Nanobody design against small ribosomal subunit protein bS6

Target, small ribosomal subunit protein bS6: MIFCRTDDLQEHRVVAQRLRDYEIVFILTPEANEGEVEAATQRISSFVTDRGGSFGEHEVWGLRRLAYHIEGFMEGIYVLAHFSLDASDVPDLERSLITSEDVIRHLITRAVAEGA

Starting nanobody (numbered sequentially, not by an antibody scheme): EVQLVESGGGTVQPGGSLRLSCEVSGTISTIYMPGWDRQAPGKQRELVATILGDVVFGYADSVKGRFAISRDKDKNTVYLEMNNLKPEDTAVYYCDVFYSSRYRSPSRESWGQGTQVTVSS

Predicted complex (target, then binder):
């Protein structure tokens, strides 16, 4: 998707959003109930959609041991999700997750979509 | 679907080193969490080391500083370098992965048949 810039002074920037597909694994504290898992997931979804992306499927992998203690926890609830977002917005999503009190770890990776 | 083949196990003296390999083959889109578990006789299976994506996620306290996990995405291979081995490291070591077979497919967990590591004095 490509937009042309017309004028710098009088127009909103017309820039093609370069939506790319990402995957995220995020880990919640082991005390999170189903509602808290859904709330955390929805918060990420809202971040993505507010910035013109789309939030796809998610899977709750469930309670899984951590190889080491994270913030005193030996377990966490793992969630895998898929989303699309402009790459320029990913650093802000990362920052939001780092400052979150319920997400103890996350990893965002670029998803490889076949058929380019 | 996928096949996991572990290799590199064996018998060593205390203080010795081994390097385990796990080759993952089959229909794979993404491997999310490659890792190693182990099970000693009469004990529960325990997580030893995990990578999340391309980043080492962590090690069990009992192996920290002695073991190193890594992966080669080009070969879909996961490694565990084990140094300064102790008798309590004696176990069957299993490679395990969370993966998807195709884009947007549900993820699955699979593990191999294991490779024996014996540390004998």
């Amino acid at each position: 998707m490509i937009f042309c810039r017309t004028d710098d002074l009088q127009e909103h920037r017309v820039v093609a959003q370069r939506l790319r597909d990402y995957e995220i694994v995020f880990i919640l504290t082991p005390e999170a109930n189903e509602g808290e898992v859904e709330a955390a997931t929805q918060r990420i979804s809202s971040f993505v959609t507010d910035r013109g992306g789309s939030f796809g499927e998610h899977e709750v992998w469930g309670l899984r041991r951590l190889a080491y203690h994270i913030e005193g926890f030996m377990e966490g609830i793992y969630v895998l999700a898929h989303f699309s977002l402009d790459a320029s917005d990913v650093p802000d999503l990362e920052r939001s997750l780092i400052t979150s009190e319920d997400v103890i770890r996350h990893l965002i990776t670029r998803a490889v979509a076949e058929g380019a | 679907e996928v096949q996991l083949v572990e290799s590199g196990g064996g018998t060593v003296q205390p203080g010795g080193s081994l390097r385990l390999s796990c080759e993952v083959s089959g229909t794979i889109s993404t491997i999310y969490m490659p890792g190693w578990d182990r099970q000693a006789p009469g004990k529960q299976r325990e997580l030893v080391a995990t990578i999340l994506g391309d980043v080492v996620f962590g090690y069990a306290d009992s192996v920290k500083g002695r073991f190193a996990i890594s992966r080669d995405k080009d070969k879909n291979t996961v490694y565990l370098e084990m140094n300064n081995l102790k008798p309590e490291d004696t176990a069957v070591y299993y490679c395990d992965v969370f993966y998807s077979s195709r884009y947007r497919s549900p993820s699955r967990e699979s593990w191999g048949q294991g490779t024996q590591v014996t540390v004998s004095s």

All structures and outcomes here come from computed predictions, not from measurements of binding.

Step 1. The nanobody takes Y59→R in CDR2, plus F98→R and S107→T in CDR3. The modelled interaction gets weaker than that of the parent, the best design so far, which stays in place. F98 had rested against target W61 and R64, S107 had hydrogen-bonded to target E59 and W61, and Y59 had grazed target A67 and Y68. The variant cannot be placed reliably. Arginine at 98 might repel target R64, but these swaps cannot be judged separately.

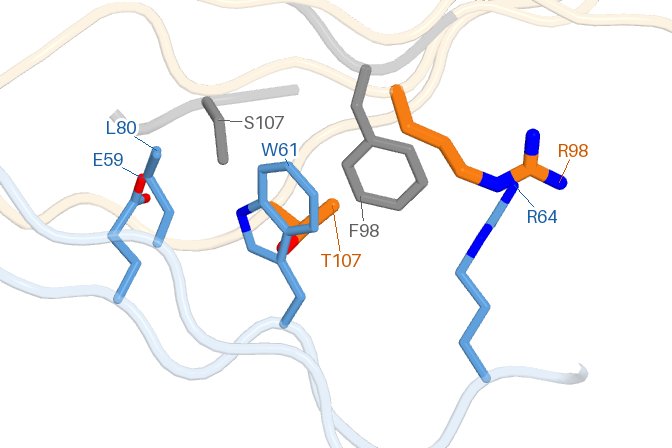
S107→T and F98→R, overlaid on the parent's pose near target E59, W61 and R64, with old side chains gray, new ones orange and target residues blue. These views use one predicted model apiece and draw its polar contacts as dashes; the text goes by what most predictions agree on, which may be fewer bonds.

Step 2. Y103→P and S107→T, both in CDR3, are together predicted to be neutral, and the parent is unchanged. Proline gives up the tyrosine's hydrogen bond to target D21, while threonine, which has a hydroxyl like serine, keeps the bonds to target E59 and W61. The D21 bond therefore looks dispensable.

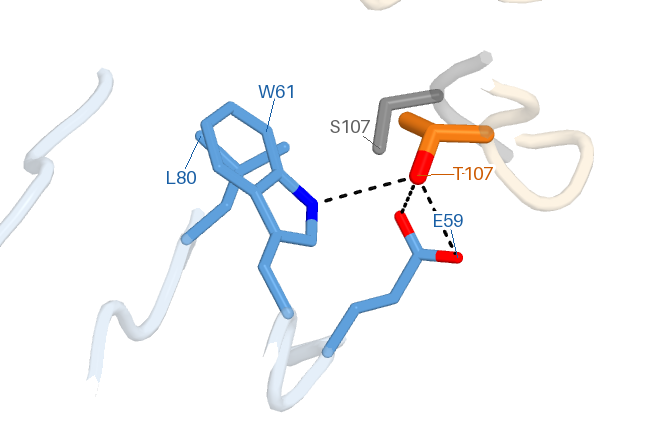
S107→T beside target E59, W61 and L80.

Step 3. T30→S in CDR1 is expected to reduce affinity and is set aside. T30 only brushes target E23, yet removing its methyl group leaves the model without a trustworthy pose. So light a contact does not explain the loss.

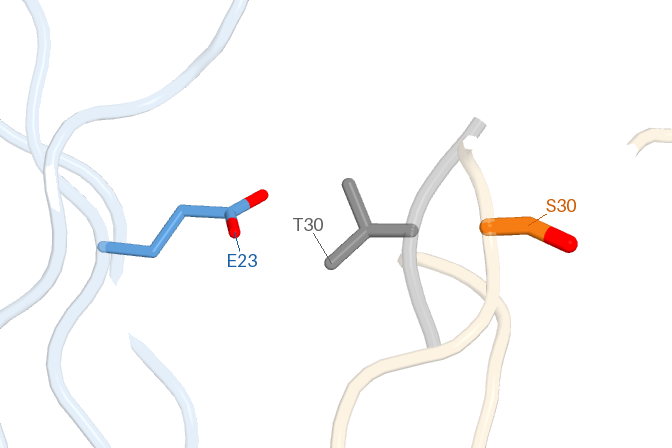
T30→S near target E23, overlaid on the parent's pose.

Step 4. G58→V in CDR2 is predicted to be strongly deleterious and is dropped. The glycine lies lightly against target A67 and Y68, and the valine variant finds no dependable placement. A side chain here may obstruct the close approach of the two backbones, or disfavor a conformation that glycine adopts easily.

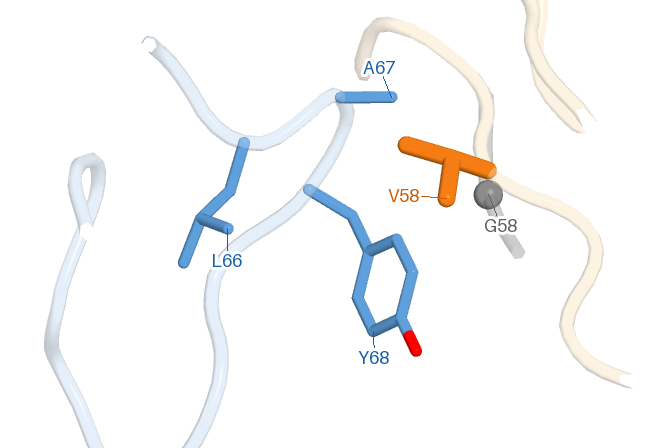
G58→V near target L66, A67 and Y68, overlaid on the parent's pose.

Step 5. With V55→T in CDR2, the modelled interaction is about as strong as before, so the parent stays. Valine packs against target L107, whereas threonine, similar in shape but more polar, merely skims target R105. That particular hydrophobic contact appears not to be essential.

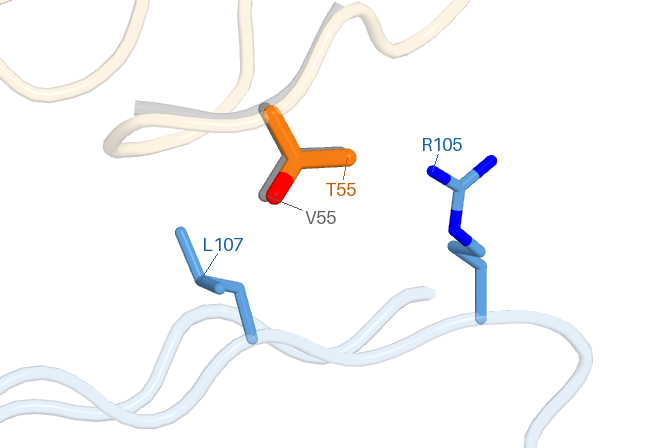
V55→T with target R105 and L107.

Step 6. The pair T30→S and F98→L is predicted to be harmless, though it is not adopted. Serine grazes target E23 as threonine did. Leucine still covers target W61 but loses the packing against R64, and the salt bridge from nanobody D96 to that arginine disappears too. An aliphatic side chain seems adequate at 98. The contacts do not reveal why T30→S is tolerated here when it was not alone.

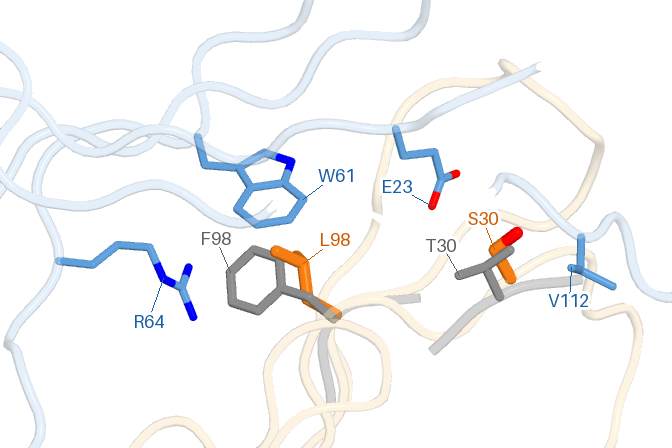
F98→L and T30→S with target E23, W61, R64 and V112.

Step 7. G58→A in CDR2 and E109→D in CDR3 are expected to reduce affinity sharply, and both are discarded. No reliable pose emerges. Alanine adds bulk beside target A67 and Y68, echoing step 4, while the shorter aspartate may struggle to reach target R64, the salt-bridge partner of E109. Either could be responsible.

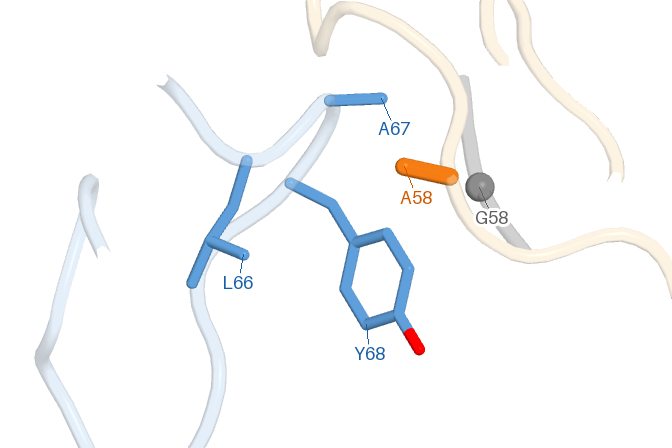
G58→A near target L66, A67 and Y68, overlaid on the parent's pose.

Step 8. After F57→M in CDR2 and S107→G in CDR3, the modelled interaction gets much weaker, and the parent remains. The F57 ring had nestled among target I27, L66, I70 and R105, with its backbone bonded to Y68. The variant's position is uncertain. Flexible methionine may fill this largely hydrophobic patch poorly, and glycine may loosen the stretch of CDR3 that meets target E59 and W61.

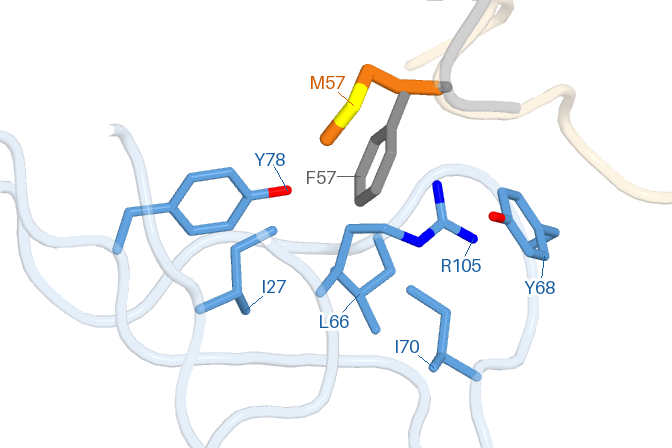
F57→M amid target I27, L66, Y68, I70 and R105, overlaid on the parent's pose.

Step 9. Y59→R in CDR2 combined with Y103→R in CDR3 is predicted to be very harmful and is not kept. Y103 had bonded to target D21 and Y59 had lightly touched target A67 and Y68, but the variant has no convincing pose. Since step 2 tolerated losing the D21 bond, suspicion falls on the arginines themselves. Y59→R is shared with step 1, although neither step isolates it.

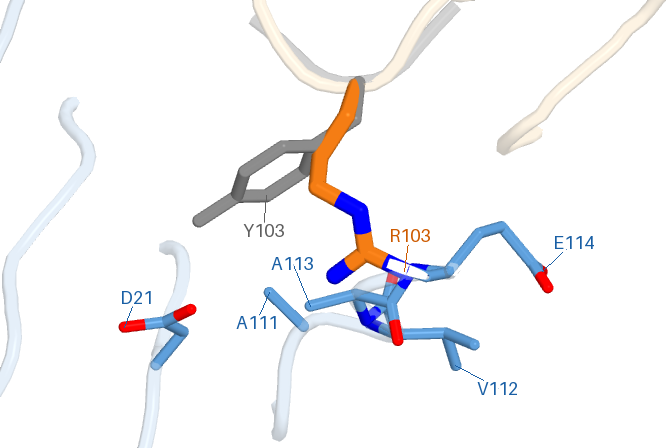
Y103→R near target D21 and A111 to E114, overlaid on the parent's pose.

Step 10. S107→T by itself is predicted to be neutral, leaving the parent as it is. Threonine retains the bonds to target E59 and the packing on W61 but loses the hydrogen bond to that tryptophan. Nanobody M33 gains contact with target R64. This suggests that the trouble in step 1 came from one or both arginines.

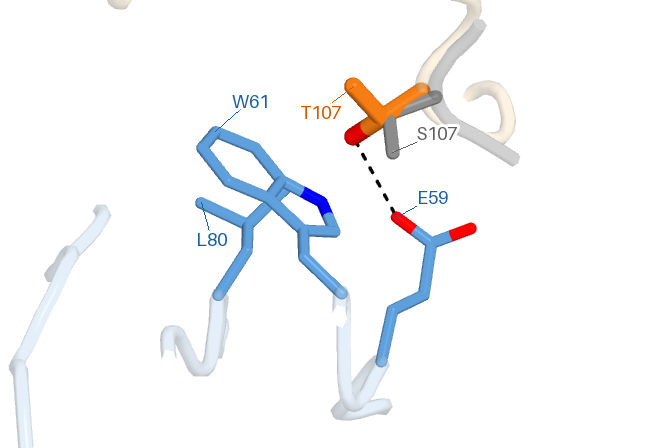
S107→T with target E59, W61 and L80.

Step 11. S29→F in CDR1 and F98→I in CDR3 are expected to enhance affinity, and this variant becomes the parent. S29 had no lasting contact, but F29 lies against target A111, V112 and A113, and its backbone bonds to that of target E114. Isoleucine preserves the packing on target W61 and R64, although nanobody D96 loses its salt bridge to R64. The new hydrophobic contact near the target's C-terminus is a plausible source of the gain, but the swaps are not tested apart.

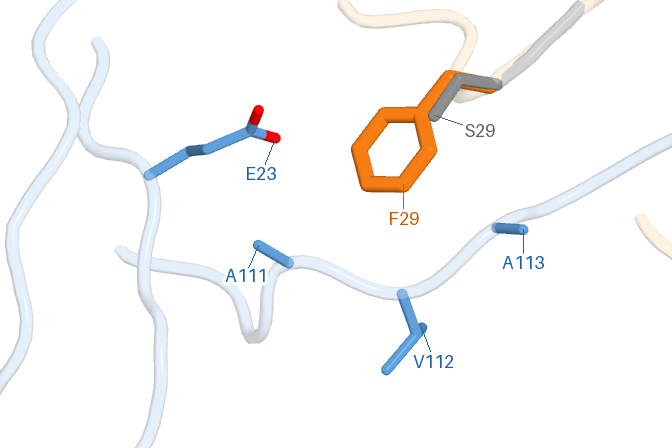
S29→F with target E23, A111, V112 and A113.

Step 12. I28→T in CDR1 makes the modelled interaction much weaker and is rejected. Isoleucine only just reaches target A116, and the threonine variant cannot be placed with confidence. That contact hardly accounts for so large an effect. The hydrophobic side chain may instead support the shape of CDR1, which presents the neighboring F29.

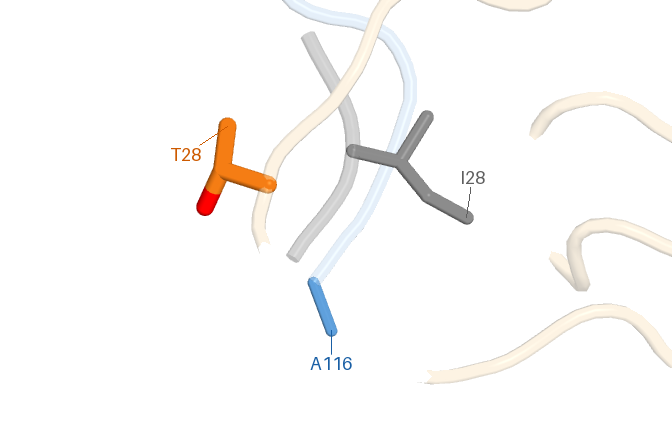
I28→T near target A116, overlaid on the parent's pose.

Step 13. T30→L in CDR1, with L52→Y and Y59→R in CDR2, is predicted to be highly deleterious, so the parent stands. In that parent, T30 packs against and hydrogen-bonds to target E114, L52 rests on target V25 and L107, and Y59 grazes target A67 and Y68. The variant yields no dependable pose. Leucine cannot supply the hydroxyl, tyrosine may crowd the hydrophobic site, and Y59→R is already suspect, so the blame stays unassigned.

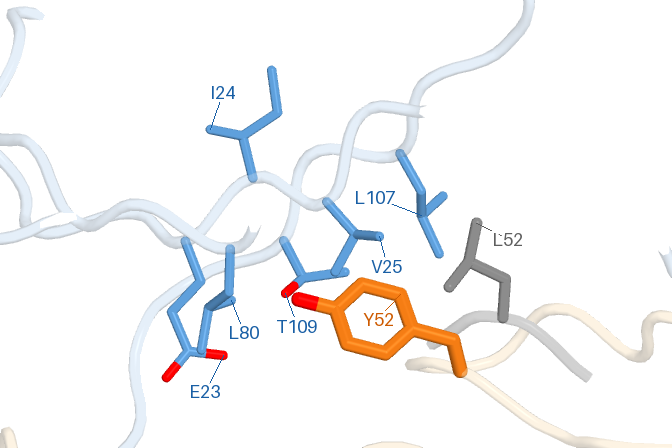
L52→Y with target E23, I24, V25, L80, L107 and T109.

Step 14. S107→A is expected to leave affinity about the same and is not carried forward. Alanine loses the side-chain hydrogen bonds to target E59 and W61, but keeps the backbone bond to E59 and the packing on W61. Nanobody T30 picks up a bond to target E23. The hydroxyl at 107 thus appears optional.

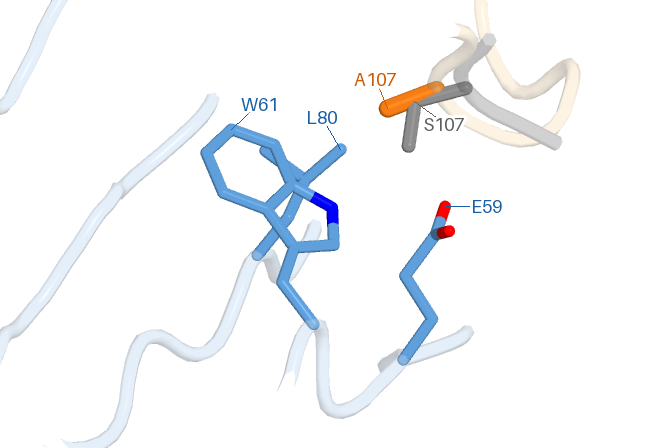
S107→A beside target E59, W61 and L80.

Step 15. G53→L in CDR2 is predicted to be beneficial and gives a new parent. Where glycine scarcely reached target L107, leucine spreads across target E23, I24, V25, L107 and T109. Nanobody L47 also gains packing on target L66, and nanobody L52 on target W61. This single swap probably works by covering an unused, partly hydrophobic area of the target's strands. Unlike G58, this glycine has room for a side chain.

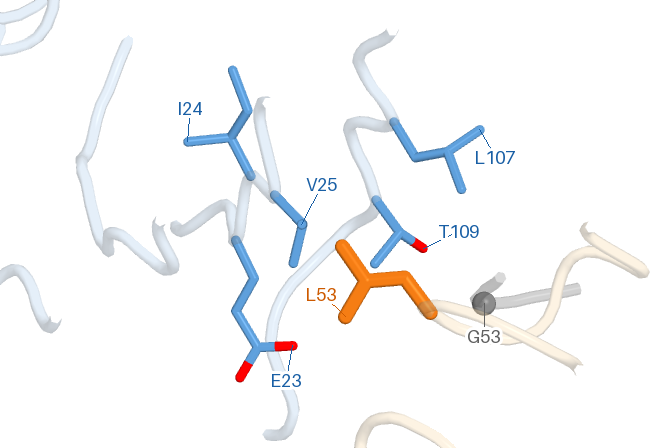
G53→L with target E23, I24, V25, L107 and T109.

Step 16. V55→S is predicted to be very harmful and is discarded. Serine loses valine's contact with target L107, and the pose shifts. Nanobody M33, L47 and L53 let go of target Y78, A67 and I24 respectively, and their losses are not offset by new contacts with target E23, F73 and I70. Threonine also lost the L107 packing in step 5 without penalty, so the cause may be serine's smaller size or the changed parent.

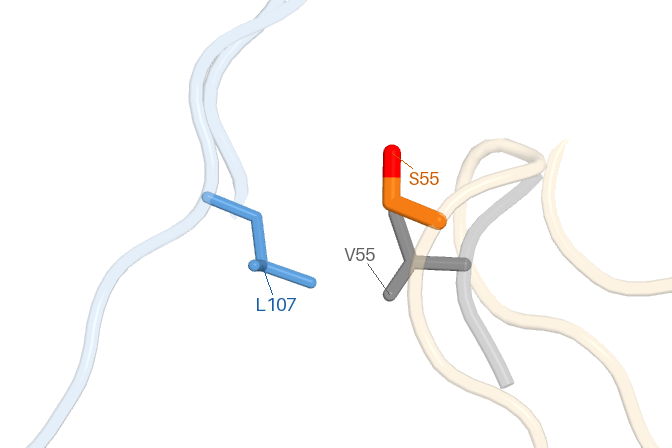
V55→S near target L107.

Step 17. With P34→M in CDR1, and D54→G and V55→R in CDR2, the modelled interaction gets stronger, and all three pass into the parent. Positions 34 and 54 make no persistent target contact before or after, and arginine only skims target L107. Nanobody Y32 gains packing and a hydrogen bond with target H82, while M33 leaves target W61 and Y78, and I98 leaves target R64. These contacts do not clearly explain the gain. Altered loop shape or charge may contribute, but no single swap can be credited.

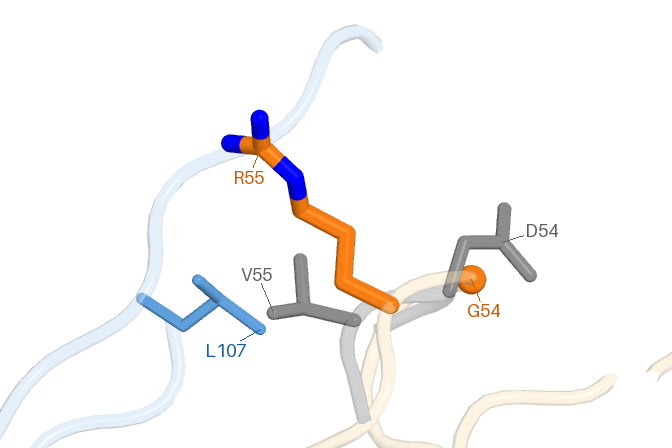
V55→R and D54→G near target L107.

Step 18. F29→Y in CDR1, with I98→V and S107→R in CDR3, is expected to reduce affinity, and the parent is retained. Tyrosine packs on target E114, where F29 now only brushes target V112 to G115, and valine still meets target W61. Arginine keeps the backbone bond to target E59 and bonds to the backbone of W61, but brings its positive charge close to target R64. Repulsion is a reasonable guess, though the other swaps may share the cost.

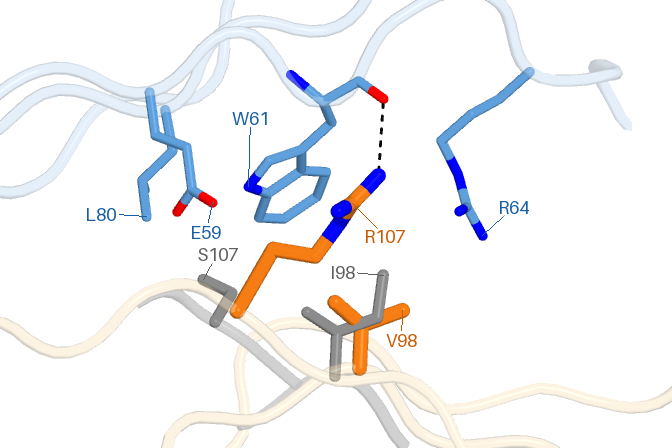
S107→R and I98→V with target E59, W61, R64 and L80.

Step 19. T30→S, now made on the parent from step 17, is predicted to be helpful and is kept. Threonine only grazed target E23, whereas serine also brushes V112 and E114. Nanobody F29 regains its backbone bond to target E114, and framework R71 forms a salt bridge with the same glutamate. The smaller side chain may let the target's tail settle closer in this setting. The same swap was predicted to be harmful in step 3, so its value seems to depend on the surrounding sequence.

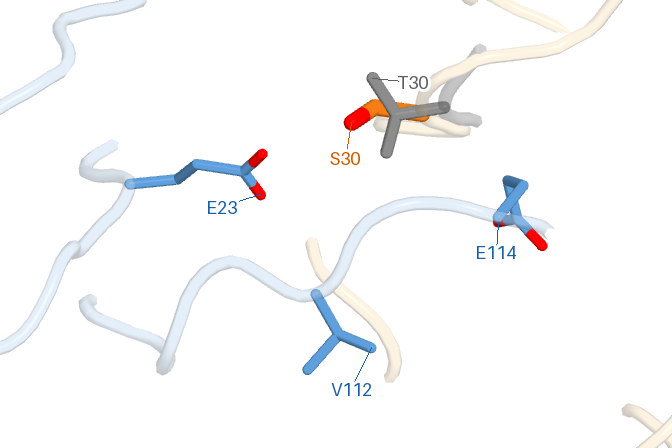
T30→S with target E23, V112 and E114.

The design from step 19 is the best overall, with a confidently modelled interface and a predicted interaction much stronger than the starting one. It carries S29→F, T30→S, P34→M, G53→L, D54→G, V55→R and F98→I.

Final nanobody: EVQLVESGGGTVQPGGSLRLSCEVSGTIFSIYMMGWDRQAPGKQRELVATILLGRVFGYADSVKGRFAISRDKDKNTVYLEMNNLKPEDTAVYYCDVIYSSRYRSPSRESWGQGTQVTVSS

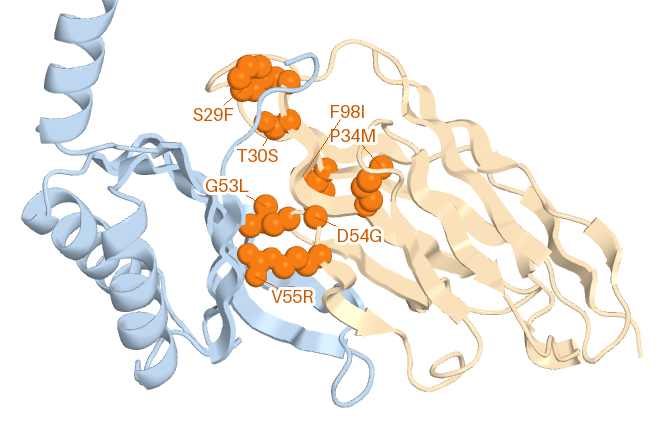
The final complex, with the target pale blue, the nanobody pale orange and side chains that differ from the start as orange spheres.

The predictions favor a binder that covers the target's strands with hydrophobic side chains. Nanobody L52 and L53 lie over target V25 and L107, the aromatic F57 meets target L66, Y68, M74 and L107, and Y32 and I98 share target W61. Nanobody positions 57 and 58 pair their backbones with target H69 and A67, and glycine is the preferred residue at 58.

Toward the target's C-terminus, the models favor hydrophobic I28 and F29, with a small serine at 30 once the other swaps are present. Polar contacts surround the core: nanobody R71, R104 and E109 form salt bridges with target E114, E57 and R64 respectively, and R55 bonds to the backbone of target I108. Nanobody position 107 accepts serine, threonine or alanine, each keeping a backbone bond to target E59.

The clearest swaps to avoid, as predicted, are valine at nanobody position 58, threonine at 28 and serine at 55. Arginine at 59, arginine at 98 or 107 near target R64, and replacements for L52 or F57 also appear unfavorable, though these were only tried alongside other swaps.